User: The target is a predicted nuclease of the RNase H fold, HicB family, from Megasphaera paucivorans. Its site is an exposed strand beside a group of helices, and the design is a 90-residue minibinder.

Target: MDFMTYKKYIGSVQYNKKEKIFYGSVQGICEDIIFEGVSKKQLENNFHKVVDEYVNLCKKIGGNSRKKSHRSVNIKISPEMYYKMYVTAVQKKISINQFIKKSIFDALGDSEIHNKSCI

Starting binder: NSSSEEELFELSRSLVKSVKKKMSKKDMKKLIKKVKKILKEMKKKSKDDEDVMDLLEDLKNFVEALEFLMGGDGGKEITLTIDFEIEEDD

Structure prediction before any mutation:
């Protein structure tokens, strides 16, 4: 499964062979945001567009609506494991936090979980 | 901002490439010292950029992991903090 990144967000990349169209969803957010394209370039452009719209919406309502709270979990891992995680995350141009969240979602299931995350 | 993120990813890729090469412990310590200086400078420059600060913490932990691996002392651990955002309506 391919992914793309933009402004700290991760978008999935899938292909519907029957409809001959690329599609994906924005990972790591509570909202269901999907995007499509007839080519990978169009898919990427539409991914950027929906992320820009989401970021702008969050800026407009950030002071007047829902509160966001942070919860943290600490885990301990070996230096060797961290080394491997960091090399992989850098290669994918994502943070360690994003890498871990994606890995957990991939491990928990397929498309029906849909990478919808309020974490 | 994306230019600071791109600079940090470029630094990180360069660091990873350098570390994968066979280096003396002396050369590795020099590299780590240089990276630590850059971390301090970028933290000052980017303290209001949450995305960059996350990546700087990742790099700091990577340097710590390298130091543990060079020391040859087993049993050392890296502590990761995984943050979750939870929407609260009230």
């Amino acid at each position: 499964m391919d992914f793309m990144t933009y402004k700290k967000y991760i978008g999935s990349v899938q292909y519907n062979k029957k409809e001959k169209i690329f599609y994906g969803s924005v990972q790591g957010i509570c909202e269901d945001i999907i995007f499509e394209g007839v080519s990978k370039k169009q898919l990427e452009n539409n991914f950027h567009k929906v992320v820009d719209e989401y970021v702008n919406l969050c800026k407009k309502i950030g002071g007047n609506s829902r509160k966001k709270s942070h919860r943290s979990v600490n885990i301990k891992i070996s230096p060797e494991m961290y080394y491997k995680m960091y090399v992989t995350a850098v290669q994918k141009k994502i943070s360690i936090n994003q890498f871990i969240k994606k890995s957990i979602f991939d491990a928990l299931g397929d498309s029906e979980i849909h990478n919808k995350s309020c974490i | 901002n994306s230019s600071s993120e791109e600079e940090l990813f470029e630094l990180s890729r360069s660091l990873v490439k350098s570390v994968k090469k066979k280096m003396s412990k002396k050369d590795m310590k020099k590299l780590i010292k240089k990276v630590k200086k850059i971390l301090k400078e970028m933290k000052k420059k980017s303290k209001d950029d949450e995305d960059v600060m996350d990546l700087l913490e990742d790099l700091k932990n990577f340097v710590e992991a390298l130091e543990f691996l060079m020391g040859g002392d087993g049993g050392k651990e890296i502590t990761l903090t995984i943050d979750f955002e939870i929407e609260e309506d009230d």

How do they fit together?

Reply: Every structure and binding effect here is computed, and none is measured. The binder's strand pairs with the target's, from Ser69 to Ile77. Its first and third helices cover a largely nonpolar target surface that includes Pro79, Tyr82, Tyr83 and Tyr86. Each round makes substitutions in the template, the best binder so far.

User: What happens with V16H, E77K and D89S?

Reply: Predicted affinity holds about level, so the template stays. In the first helix, binder Val16 rests against target Tyr86 and Val87; histidine keeps Val87 and trades Tyr86 for a hydrogen bond to Tyr83. In the binder's loops, Lys77 still meets target Lys76 and adds Ile77, while position 89 has no lasting partner either way.

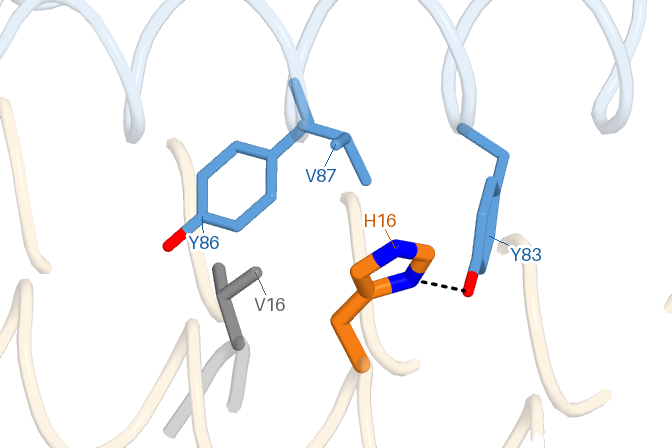
V16H beside target Tyr83, Tyr86 and Val87, with the old side chain gray, the new orange and target residues blue. Throughout, dashed lines are the polar contacts of just the one model drawn; the text counts only contacts that most of the models share.

User: And T81D with I82L, in the strand?

Reply: Predicted affinity hardly moves, and neither is kept. Binder Asp81 preserves threonine's hydrogen bond to target Asn74. Leucine, like isoleucine, lies against target Ile75 and Ile100, and also reaches Asn97.

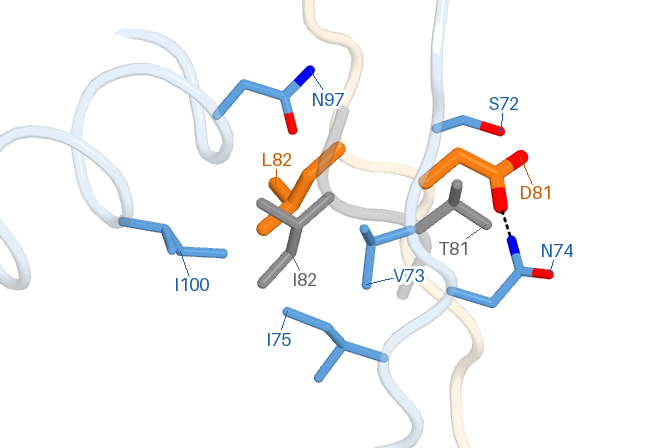
T81D and I82L with target Asn74, Ile75, Asn97 and Ile100.

User: What about D58E and F62W, in the third helix?

Reply: Predicted affinity falls sharply, and both are discarded. Binder Glu58 retains aspartate's hydrogen bond to the target Ile96 backbone, and tryptophan covers target Tyr83 and Tyr86 as phenylalanine does. However, binder Ala65 and Leu80 lose target Tyr82. The larger side chains may disturb a close fit, though neither can be blamed alone.

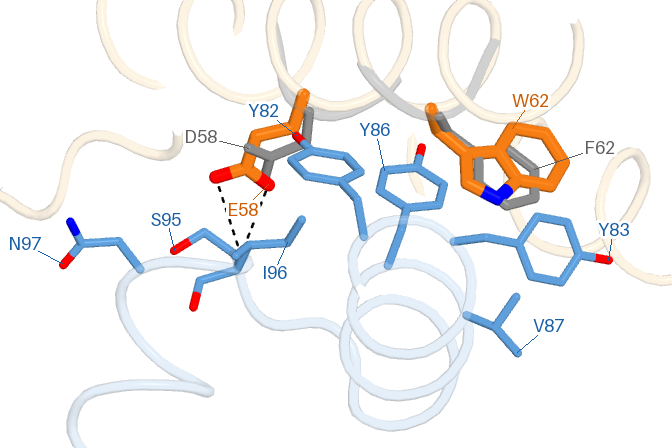
D58E and F62W near target Tyr83, Tyr86 and Ile96, with the old binder overlaid on the new pose.

User: How do L59S and L69Y fare?

Reply: Predicted affinity falls, so the template stands. In the third helix, binder Ser59 turns a glancing contact with target Tyr86 into a hydrogen bond. Binder Tyr69, though, loses leucine's hold on target Pro79, Glu80 and Tyr83. That lost packing plausibly outweighs the new bond.

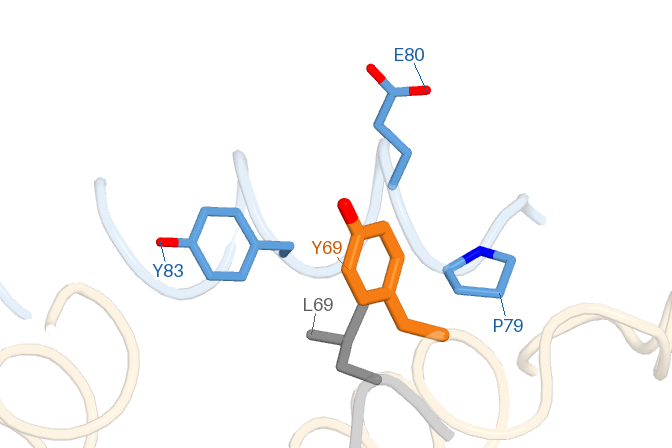
L69Y with target Pro79, Glu80 and Tyr83.

User: What do A65S and I82E do?

Reply: They leave predicted affinity about the same and are dropped. Serine is small enough to occupy alanine's place against target Pro79 and Tyr82. Binder Glu82 keeps its backbone pairing and gives up target Ile75 for a hydrogen bond to Asn97, perhaps an even exchange.

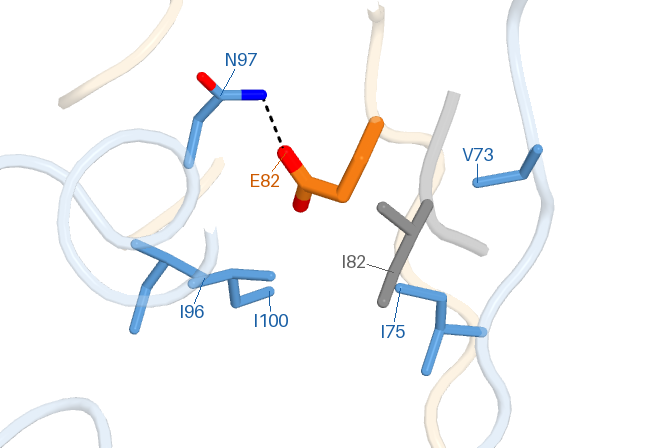
I82E among target Ile75, Asn97 and Ile100.

User: And N61L with E85N?

Reply: There is little change in predicted affinity, and none in the template. Binder position 61, in the third helix, meets target Tyr82 as either asparagine or leucine. In the strand, binder Asn85 only grazes target His70, where glutamate packs, suggesting that this contact matters little.

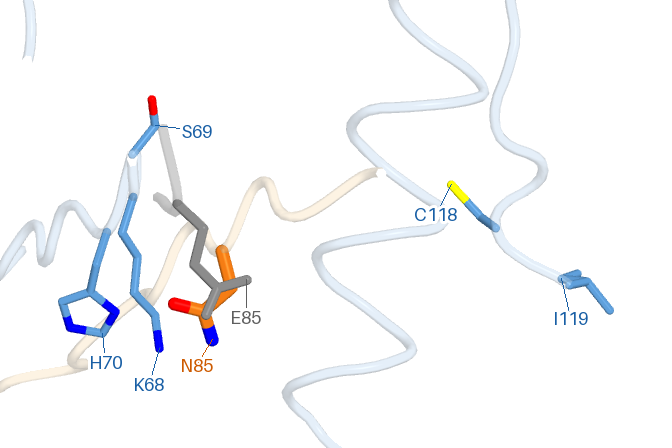
E85N near target Ser69 and His70.

User: What comes of R13V, D58E and T81E?

Reply: Predicted affinity falls, and the set is dropped. In the first helix, binder Val13 keeps target Val90 but loses arginine's hydrogen bond to the Gln91 backbone. Binder Glu58 leaves target Tyr86 for Ser95 and Asn97, and binder Glu81 bonds to target Ser72 instead of Asn74. Both rounds with D58E go down, hinting that the shorter aspartate fits better, but neither isolates it.

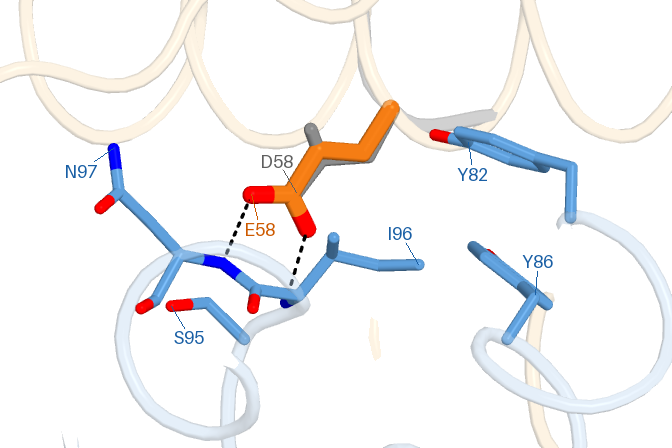
D58E with target Tyr86, Ser95, Ile96 and Asn97, the old binder overlaid on the new pose.

User: How about D54Q, L80I and E85N?

Reply: Predicted affinity is essentially unchanged, so the template remains. Binder Ile80 adds target Ile96 and Ile100 to leucine's nonpolar contacts. Meanwhile, binder Gln54 loses the third helix's salt bridge to target Lys8, and binder Asn85 leaves target His70. Gains and losses may cancel.

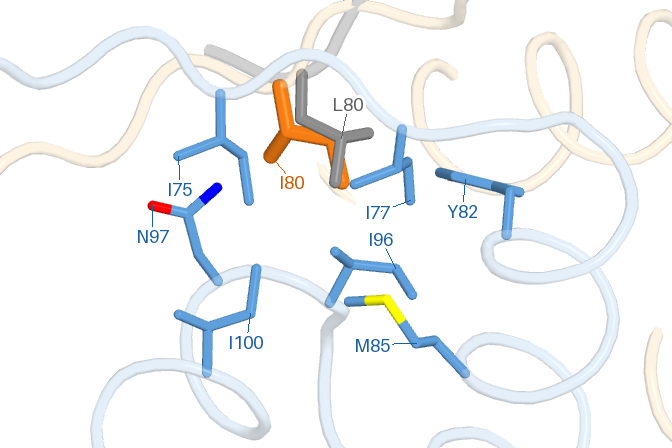
L80I among target Ile75, Ile77, Ile96 and Ile100, the old binder overlaid on the new pose.

User: What happens with S12G and D51Y?

Reply: Predicted affinity rises, and this becomes the template. In the third helix, binder Asp51 only brushes target Lys7 and Lys8, whereas tyrosine lies against both and hydrogen-bonds to target Gln98. An aromatic ring suits lysine's long carbon chain. In the first helix, binder Gly12 gives up serine's packing and its hydrogen bond to target Tyr86, so tyrosine is the likelier contributor, although the two arrive together.

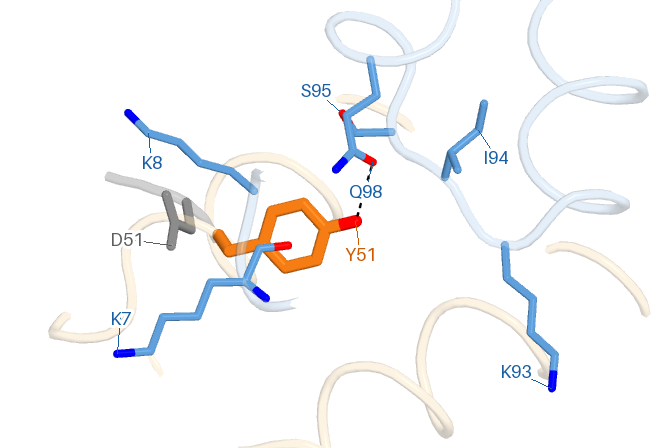
D51Y with target Lys7, Lys8 and Gln98.

User: And N61W, A65L and I86S?

Reply: A large fall in predicted affinity rules them out. Binder Trp61 still meets target Tyr82, but binder Leu65 shifts from that ring to target Tyr83, and binder Leu66 and Leu69 lose packing. Extra bulk probably unseats this part of the helix. Binder Ser86 keeps its strand pairing but loses isoleucine's contact with target Arg71.

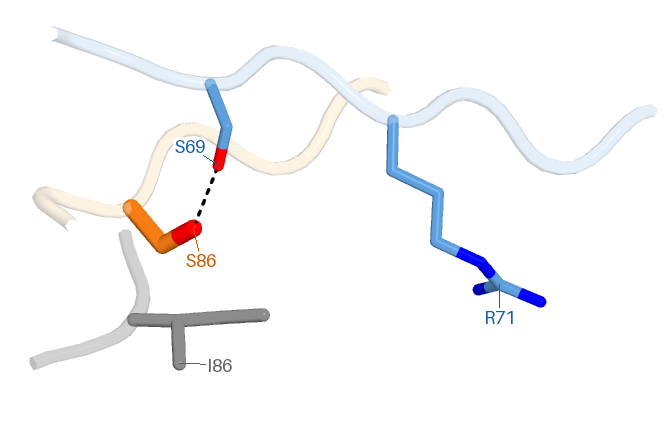
I86S beside target Ser69 and Arg71.

User: What do L80V, I82V and D90N do?

Reply: Predicted affinity rises, and all three enter the template. Both valines keep the backbone pairing. Binder Val80 releases the side chain of target Ile75 while holding Ile77, Tyr82 and Ile96; binder Val82 adds target Lys101 to Ile75 and Ile100. The binder's terminal Asn90 comes just within reach of target Lys67, and binder Glu85 gains target Ile29 and Cys30. Valine's preference for strands may help, but the credit cannot be divided.

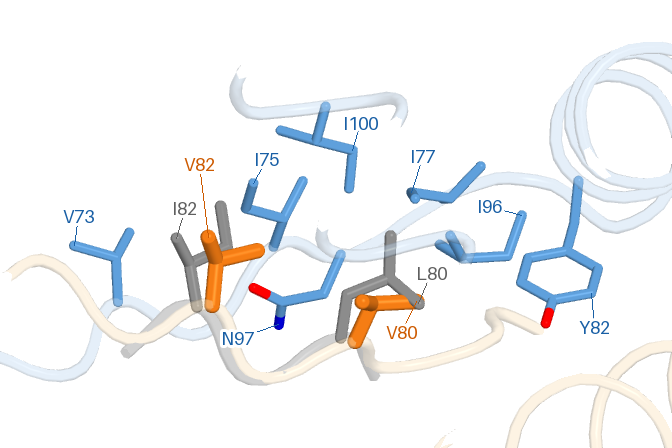
L80V and I82V with target Ile75, Ile77, Tyr82, Ile96 and Ile100.

User: How do N1S, S2Y and E87D fare?

Reply: Predicted affinity stays about level, and none is carried forward. The binder's first two positions make no lasting target contact before or after. In the strand, binder Asp87 preserves glutamate's salt bridge to target Arg66 and also touches Cys30, so either acid seems to serve.

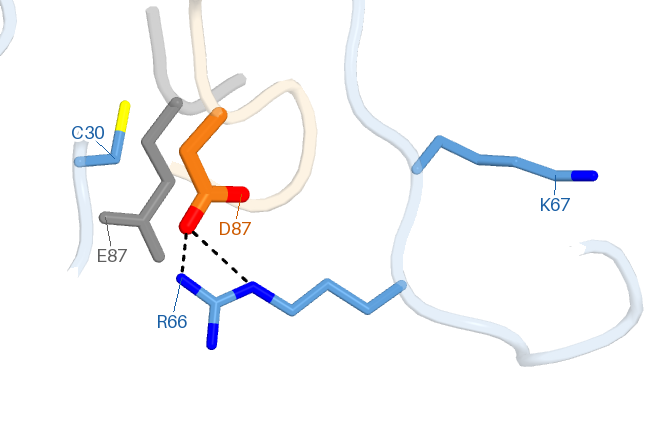
E87D near target Cys30 and Arg66.

User: What about Y51E with I78V?

Reply: Predicted affinity falls, leaving the template in place. Binder Glu51 only skims target Lys7 and Lys8, despite its complementary charge, and loses Gln98. Binder Val78 keeps isoleucine's pairing with target Ile77 and its contact with Tyr82. The missing ring is the likelier cause, though binder Glu85 also loses contacts.

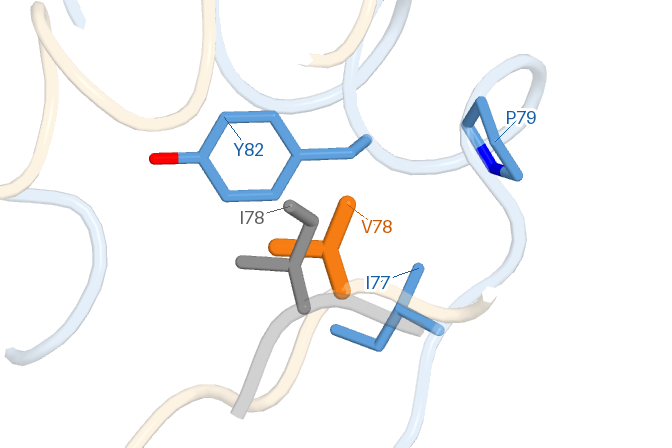
I78V with target Ile77, Pro79 and Tyr82.

User: And F68Y with T79E?

Reply: Predicted affinity is much the same, so neither is adopted. Either ring at binder position 68, in the third helix, rests on target Pro79. In the strand, binder Glu79 keeps threonine's contact with target Asn74 and adds Lys76, without forming a salt bridge.

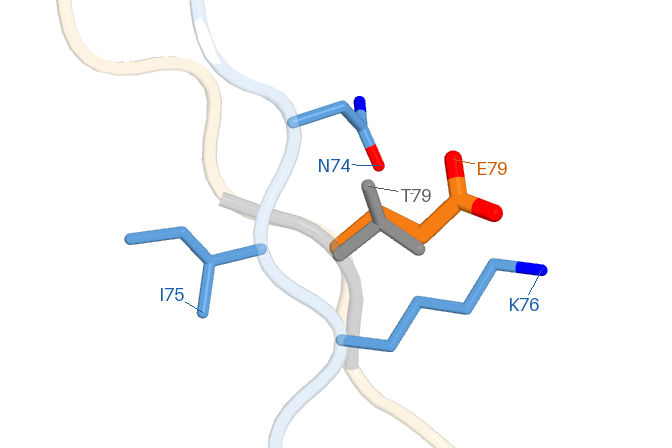
T79E beside target Asn74 and Lys76.

User: What comes of F9D and F84Y?

Reply: Predicted affinity falls steeply, and the template keeps both phenylalanines. In the first helix, binder Phe9 lies against target Lys93 and Ile94, and aspartate holds neither. Binder Tyr84 stays paired in the strand, but its ring leaves target Val73 and Ile119 for Arg71 and Ser72. Lost nonpolar packing at either position could explain the drop.

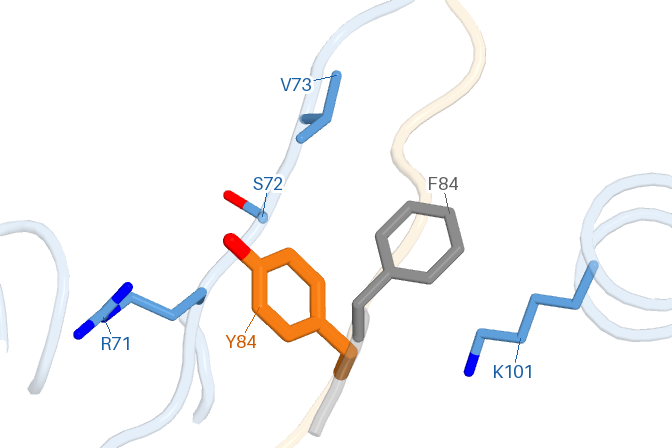
F84Y with target Arg71, Ser72 and Val73, the old binder overlaid on the new pose.

User: How about A65K and L66F?

Reply: They bring a large fall in predicted affinity and are discarded. Binder Ala65 nestles against target Pro79 and Tyr82, and binder Leu66 against target Tyr83; neither replacement maintains a target contact. Neighboring packing also loosens, suggesting that this helix face has little room for larger side chains.

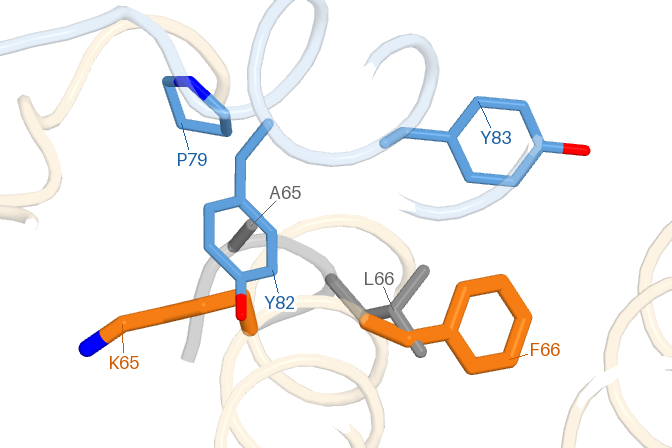
A65K and L66F with target Pro79, Tyr82 and Tyr83.

User: What happens with L69A and V80R?

Reply: Predicted affinity falls, and the template stays. Binder Ala69 appears too short to reach leucine's partners, target Pro79, Glu80 and Tyr83. Binder Arg80 keeps the backbone pairing and target Ile96 but loses Ile77 and Tyr82, a nonpolar setting that probably suits a charge poorly.

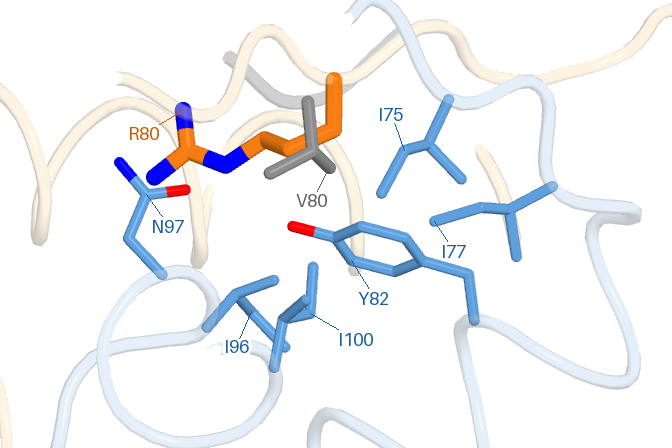
V80R among target Ile77, Tyr82 and Ile96.

User: And Y51R, F84W and N90D?

Reply: With these, predicted affinity falls, so none is kept. Binder Arg51 still hydrogen-bonds to target Gln98 but loses tyrosine's packing against Lys7 and Lys8, which may repel it. Binder Trp84 keeps target Val73 and swaps Ile119 for Lys101 and Ile104. Binder Asp90 loses a faint contact with target Lys67, and binder Glu85 loses contacts too, so the cause is uncertain.

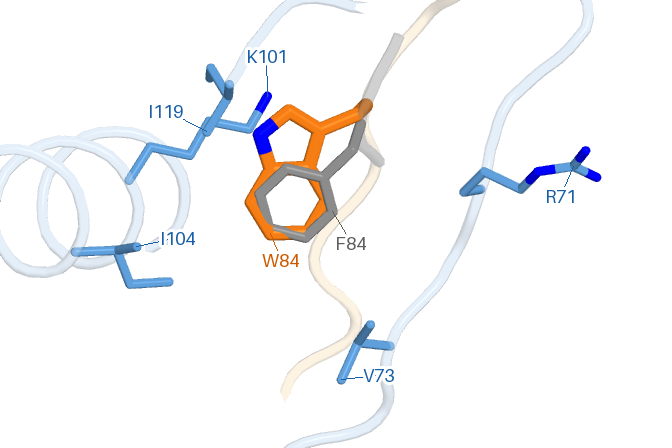
F84W with target Val73, Lys101, Ile104 and Ile119.

User: Which design comes out best overall?

Reply: It is the template carrying S12G, D51Y, L80V, I82V and D90N. Its predicted affinity is higher than the starting binder's, and its interface is modelled with confidence.

Final binder: NSSSEEELFELGRSLVKSVKKKMSKKDMKKLIKKVKKILKEMKKKSKDDEYVMDLLEDLKNFVEALEFLMGGDGGKEITVTVDFEIEEDN

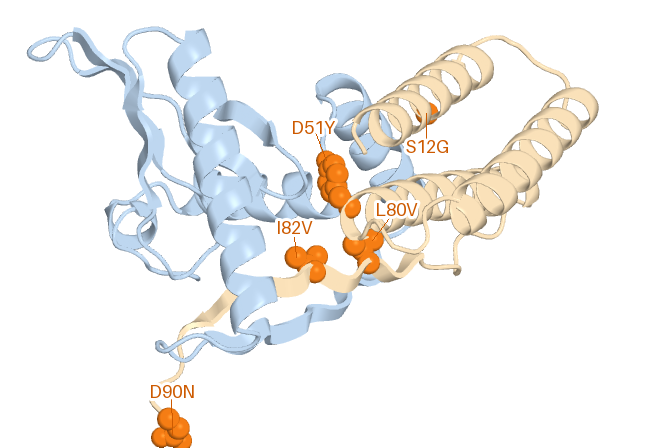
The final complex, with the target pale blue, the binder pale orange and side chains that differ from the start as orange spheres.

User: What does this target want from a binder?

Reply: The predictions favor a paired strand beside closely fitting helices. Since every round combines substitutions, preferences at single positions are inferences.

Along the binder's strand, positions 78, 80, 82, 84 and 86 supply the backbone pairing. Valines at 80 and 82 belong to the best combination. Position 80 appears to need a nonpolar side chain, while 82 also tolerates leucine or glutamate. Binder Phe84 and Ile86 are worth keeping, as is an acid at 87 facing target Arg66.

On the binder's helices, the predictions favor tyrosine at 51 against target Lys7, Lys8 and Gln98, a short aspartate at binder position 58, and a small alanine or serine at 65. Binder Phe9, Phe62, Leu66 and Leu69 provide the nonpolar cover.

The binder changes to avoid are extra bulk at 58, 62, 65 and 66, a charge at 9, 51 or 80, larger rings at 84, and alanine or tyrosine in place of Leu69.